# Fitting a nanobody to mitogillin

How can a binder grip a surface where acidic and basic side chains lie among aromatic rings and flexible loops? It has to cover the rings while supplying partners for any polar groups it cuts off from water. That is the problem posed by this site on mitogillin, a ribonuclease from Aspergillus fumigatus.

Target sequence: ATWTCINQQLNPKTNKWEDKRLLYSQAKAESNSHHAPLSDGKTGSSYPHWFTNGYDGNGKLIKGRTPIKFGKADCDRPPKHSQNGMGKDDHYLLEFPTFPDGHDYKFDSKKPKEDPGPARVIYTYPNKVFCGIVAHQRGNQGDLRLCSH

Starting nanobody (VHH): QVQLQESGGGLVQAGGSLRLSCTTSGFTSSIKVLSWFRQAPGEEREFVGAIRRSSGSTYYADSVKGRFTISRDNAKNTFYLQMNSLKTEDTAVYYCAASRSEINDPEDYDLYQYWGQGTQVTVSS

In silico complex, binder last:
């Protein structure tokens, strides 16, 4: 499946934000997640790590947040995320950078850290079930939105 | 779970000063980095500054360097943003944020798991 993300990027010549339509392969995003270490932020880049999706570690919604619905039971259930994130009964979502060309993010590089770009593949800890592709509305910061597919 | 609560926002004249507080609770020993972000209407959330819990090292966005100072009071589980020489451009909702990871890019919004609800700072001319 092809995922379409709309992300505004700053044009340095005009100093204006421009909509960009970015296309991602689901198969390549799944490959990215399978190659990623099974880690909650303990890499040189801090990717992958817990994608809270608006919940705290006990599965309660954080005030003012609305979870993304991925349409899969394993992806939409409230998480359990222990203090260390590696408990035997933990289940939660991970985010990892994904790119239109499908290359693997250099997760352990920190000098320089590879630019993670606007998009993330979302998948489950510990079983790495694919949930979806999300992207920032603008640049590489702010709220993440589910891309269309 | 870690909870963050900002306080100290308000209305201040340009050139004035204001101190924001962020009180942390829950499993705070897991926190490695604490930061402030801000967001003006219609803008993306902007990094302001961060402090590493282990070293106490601070880092600031260029737009606030020299005017804003982050400090902490470990006994009260609180860290502060002292804002001096305020400008109308500093008007925003200010958020504190926390990460469980030693992070190399403290400006990256995605690396913070815990967020406060925000406190409004308005700088009038």

The structures are computed, and every verdict on binding is a prediction drawn from a modelled interface, with nothing measured. Residues are numbered sequentially along each chain, not by an antibody scheme. All mutations are in the nanobody, and each mutant is compared with its parent, the best design so far. The starting design has no reliably modelled position on the target.

## The CDR3 and CDR1 loops

What does N104->Y in CDR3 do to the starting design?

It is expected to reduce affinity, though with some doubt. Neither parent nor mutant can be placed reliably, so no contacts explain the result. N104 stays.

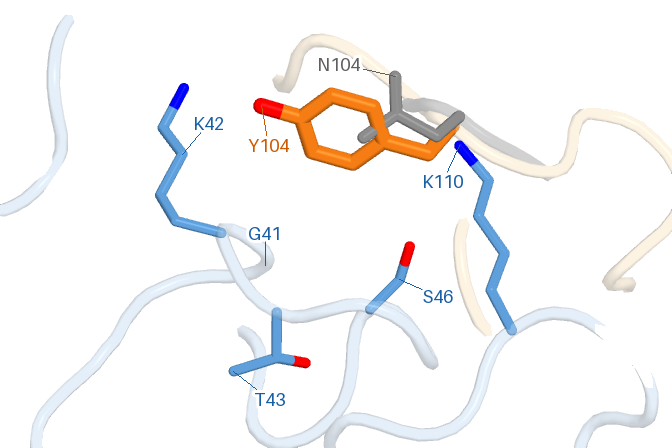
N104->Y near target G41, K42, T43, S46 and K110, with the parent laid onto the new pose, the old side chain gray, the new one orange and target residues blue. In every panel, a dashed line is a polar contact in that particular model; the text counts only contacts that most of the models share.

How does F27->N, trading a CDR1 ring for a small amide, fare?

The modelled interaction probably gets weaker. The binding geometry is again too uncertain to offer a reason, and the parent stands.

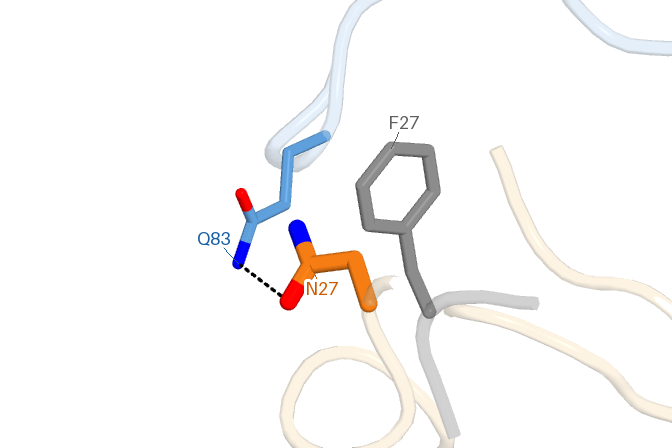
F27->N beside target Q83.

What follows from S101->Y/L111->M in CDR3?

The pair is expected to enhance affinity, and this mutant becomes the parent. A defined pose now appears. Binder Y101 lies against target D40, G41 and H49, and hydrogen bonds to D40 and the W50 backbone. Binder M111 rests on target S46 and H49. Tyrosine plausibly suits its spot by combining a broad ring with a polar tip, while methionine can bend to fit, but neither mutation can be credited alone.

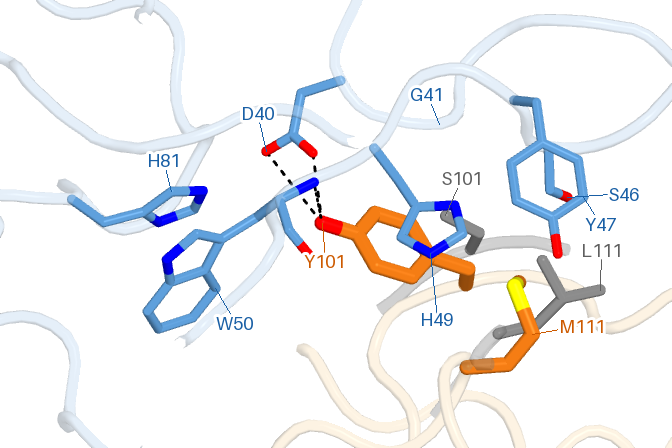
S101->Y/L111->M among target D40, G41, S46, H49 and W50.

With this parent, what is the effect of F27->S?

Predicted affinity is about the same, and F27 is kept. Serine gives up the ring's contact with target Q83, while binder Q1 gains hydrogen bonds to the backbone of target H81 and S82. The ring's contact seems dispensable, or else is offset.

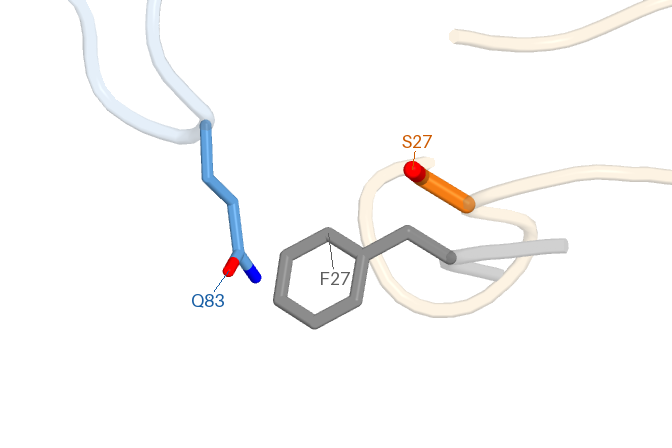
F27->S next to target Q83.

## Around target W50

How does Q113->L in CDR3 compare with the parent?

It is expected to be a weaker binder, though this is uncertain, and is set aside. Both side chains touch target W50 and T52, but binder Y101 loses its hydrogen bond to the target W50 backbone. A greasier side chain apparently adds little here.

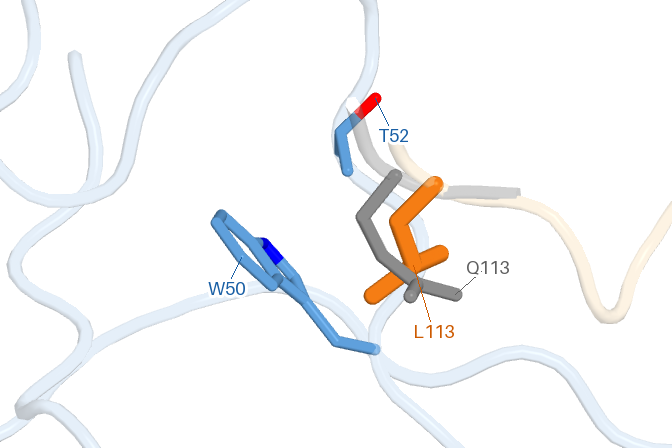
Q113->L with target W50 and T52.

What about E102->Y/Q113->H, both in CDR3?

The modelled interaction probably weakens, so neither mutation is kept. Binder residue 102 retains its backbone hydrogen bond to target S46, which needs no particular side chain. Binder H113 still meets target W50 but leaves T52, and the pose shifts. The two effects cannot be separated.

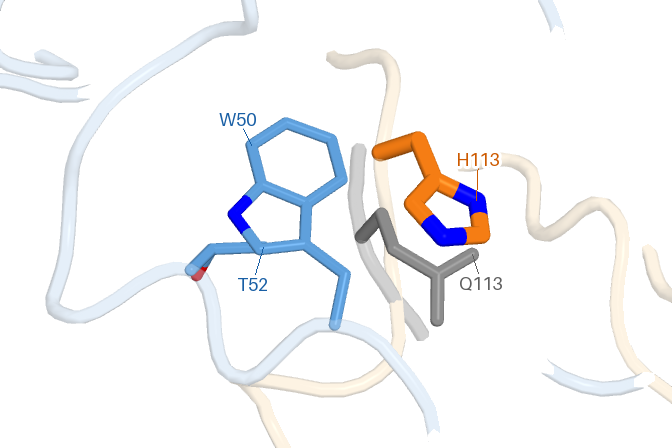
Q113->H with target W50 and T52.

What happens when R100->L removes a CDR3 charge?

Expected affinity hardly moves, and the parent stays. Arginine lies against target W50 and H81 and hydrogen bonds to the Q83 backbone, whereas leucine only grazes Q83. In the shifted pose, binder Y101 trades its bond to the target W50 backbone for packing against W50 and a bond to H81, which may compensate.

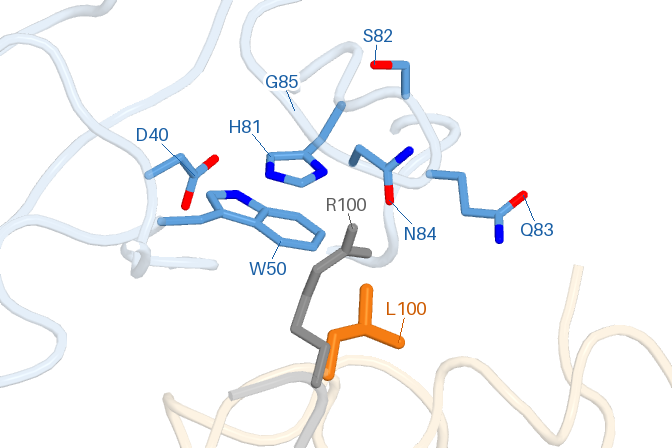
R100->L near target D40, W50, H81 and Q83.

## The strands bearing target E95 and R120

What does D110->L in CDR3 do?

It is expected to reduce affinity greatly and is dropped. Binder D110 forms a salt bridge with target R120, touches E95 and L144, and hydrogen bonds through its backbone to H49. With leucine, no dependable pose remains. The charge pairing probably outweighs the cost of sitting near acidic target E95.

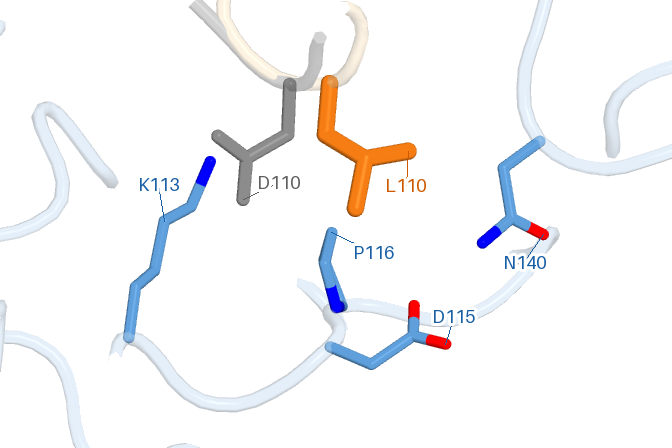
D110->L, with the parent overlaid on the new pose, near target K113, D115, P116 and N140.

Does F27->S/E107->H change the picture?

The modelled interaction is about as strong as before, and the parent is retained. Binder S27 again has no lasting contact. In CDR3, E107 only brushes target Q141, while H107 hydrogen bonds to it through the binder backbone, suggesting little role for the new ring.

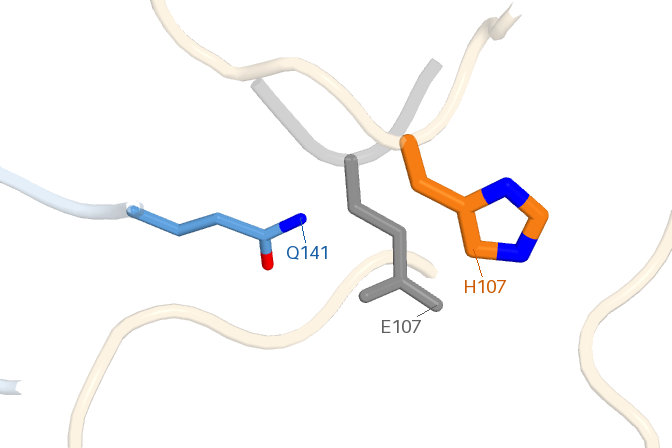
E107->H beside target Q141.

How does the CDR3 pair D108->Y/M111->R fare?

Little change in affinity is expected, so the pair is not adopted. Binder D108 hydrogen bonds to target Y47; in a shifted pose, Y108 instead covers target H136, G142, D143 and L144 and bonds to the L144 backbone. Binder R111 exchanges methionine's packing on target S46 and H49 for a salt bridge to E95 and a hydrogen bond to H136, but approaches positive R120. Gains and costs may cancel.

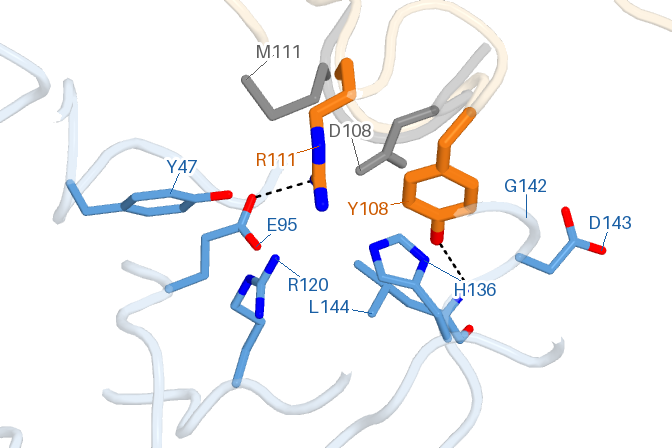
D108->Y/M111->R, with the parent overlaid on the new pose, among target Y47, E95, R120, H136 and L144.

And M111->R by itself?

This mutant is expected to be a weaker binder, and M111 stays. Methionine's fit against target S46 and H49 gives way to an unresolved pose. Arginine seems a liability here, one that binder Y108 may have offset in the pair.

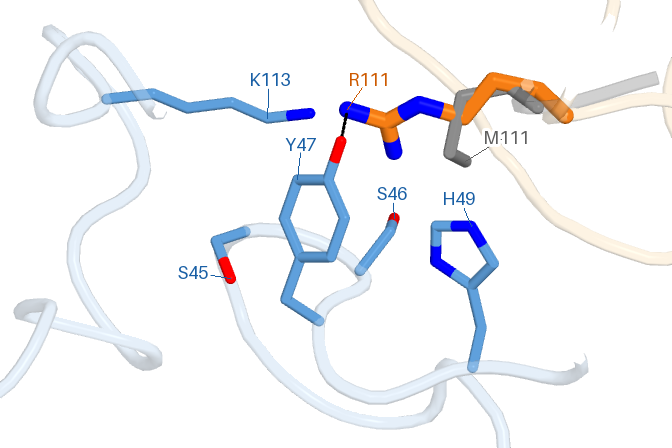
M111->R near target S45, S46, Y47, H49 and K113.

## The target's flanking loops

What does N104->Y do in the current parent?

This time predicted affinity is essentially unchanged, and N104 remains. Asparagine's hydrogen bond to the target G44 backbone is replaced by packing and a hydrogen bond with target K110. Binder Y101 loses its bond to target W50, so the exchange looks roughly even.

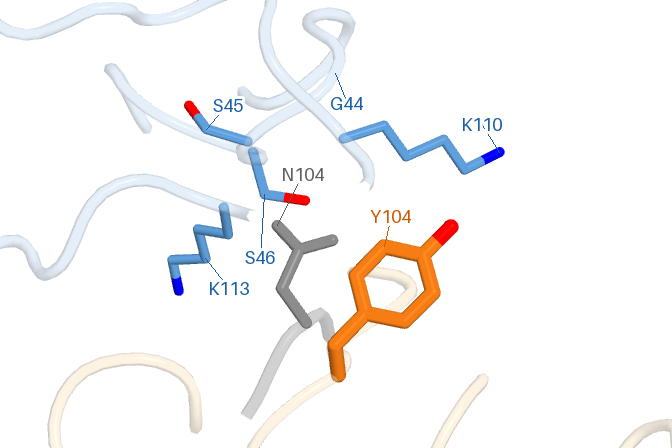
N104->Y with target G44, S45, S46, K110 and K113.

What is the result of R100->Y?

The modelled interaction gets weaker, and the mutant is discarded. Arginine reaches target W50, H81 and Q83, but the tyrosine version cannot be placed with confidence. Since leucine is tolerated, the rigid ring is a likelier cause than the lost charge.

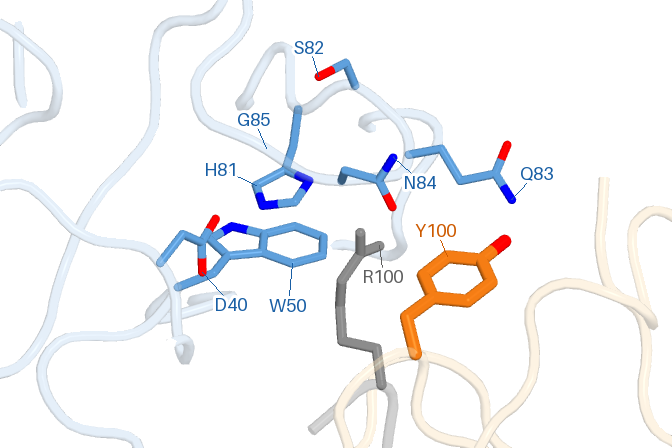
R100->Y near target D40, W50, H81 and Q83.

How does D105->W in CDR3 compare?

It is expected to bind about as well as the parent, which stays. Aspartate scarcely reaches target K113, whereas tryptophan lies against K113 and P116. However, binder D110 loses its salt bridge to target R120 and binder Y109 its hydrogen bond to target D143, perhaps cancelling the added packing.

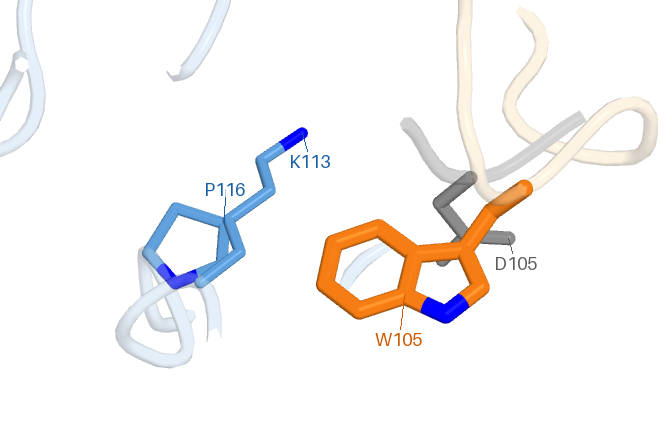
D105->W with target K113 and P116.

## Around target Y47

What comes of D110->V/Y114->M in CDR3?

The pair is expected to reduce affinity and is not kept. The nanobody adopts a different pose, with V110 against target Y47 and H49 and no charge to pair with R120. Binder Y114 skims target W50, while M114 finds no steady partner. The result fits a need for aspartate at 110, although either mutation could contribute.

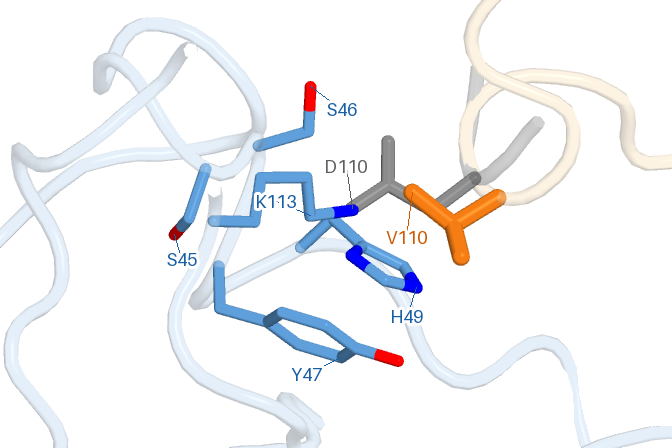
D110->V, with the parent overlaid on the new pose, near target S46, Y47 and H49.

And D108->Y by itself?

The modelled interaction gets stronger, making this mutant the new parent. Aspartate's hydrogen bond to target Y47 is replaced by tyrosine packing against target P116. Aromatic rings often sit well on proline, which may explain the gain even though binder N104 loses its bond to the target G44 backbone.

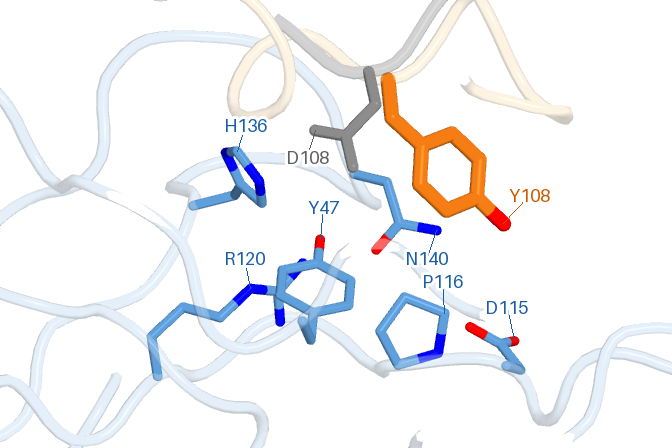
D108->Y among target Y47, P116, R120, H136 and N140.

## Between target W50 and H81

What does R100->L do with Y108 in place?

It is now expected to enhance affinity and is carried forward. In this parent, arginine forms a salt bridge with target D40, touches H81 and bonds to the Q83 backbone. Leucine instead settles against target W50, and binder Y114 gains contact with target D56. The same mutation was neutral when leucine missed W50, so its value appears to depend on how the rest of CDR3 sits.

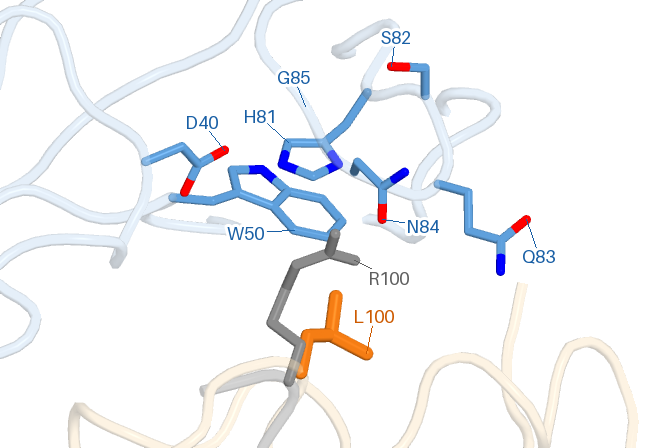
R100->L with target D40, W50, H81 and Q83.

What does L100->W do at the same position?

This mutant is expected to be a far weaker binder, so L100 stays. Leucine's contact with target W50 gives way to a complex with no trustworthy pose. Together with the tyrosine result, this suggests that bulky rings fit poorly here.

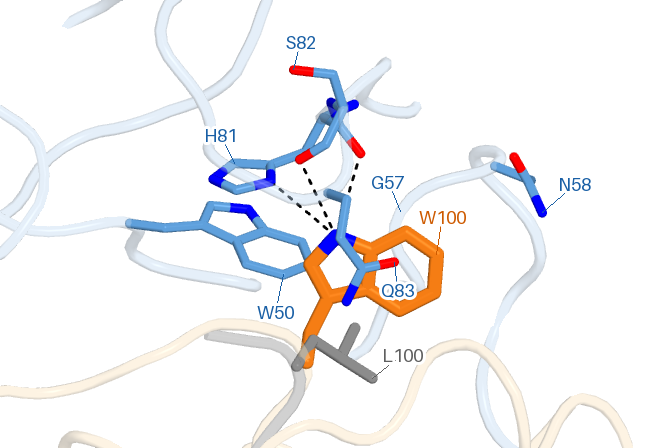
L100->W, with the parent overlaid on the new pose, near target W50, G57, N58, H81 and Q83.

## The whole interface

The best design carries R100->L/S101->Y/D108->Y/L111->M. It is expected to be a far stronger binder than the start, and its interface is modelled with moderate confidence.

Final sequence: QVQLQESGGGLVQAGGSLRLSCTTSGFTSSIKVLSWFRQAPGEEREFVGAIRRSSGSTYYADSVKGRFTISRDNAKNTFYLQMNSLKTEDTAVYYCAASLYEINDPEYYDMYQYWGQGTQVTVSS

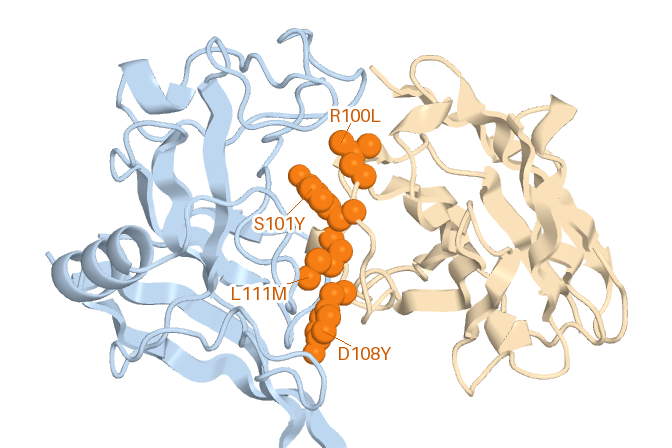
The final complex, with the target pale blue, the binder pale orange and the side chains of R100->L/S101->Y/D108->Y/L111->M as orange spheres.

The predictions favor an interface carried by CDR3, combining fitted packing with selected polar bonds. For packing, they favor a medium aliphatic side chain at binder 100 against target W50, and tyrosine at binder 108 against target P116 and N140. Binder Y101 and M111, introduced together, supply a hydrogen-bonding ring beside target D40 and H49 and a flexible, uncharged chain over target S46, Y47 and H49.

Among polar residues, they favor keeping binder D110 paired with target R120, and probably binder Q113 beside target W50 and T52. In the final model, binder D105 also pairs with target K113, and binder Y109 hydrogen bonds to target D143.

They disfavor aromatic rings at binder 100, hydrophobic replacements at 110 and arginine alone at 111. Once a pose is established, the mutations tried at binder 27, 104, 105 and 107 make little predicted difference, so a new contact is best weighed against what the rest of the interface gives up.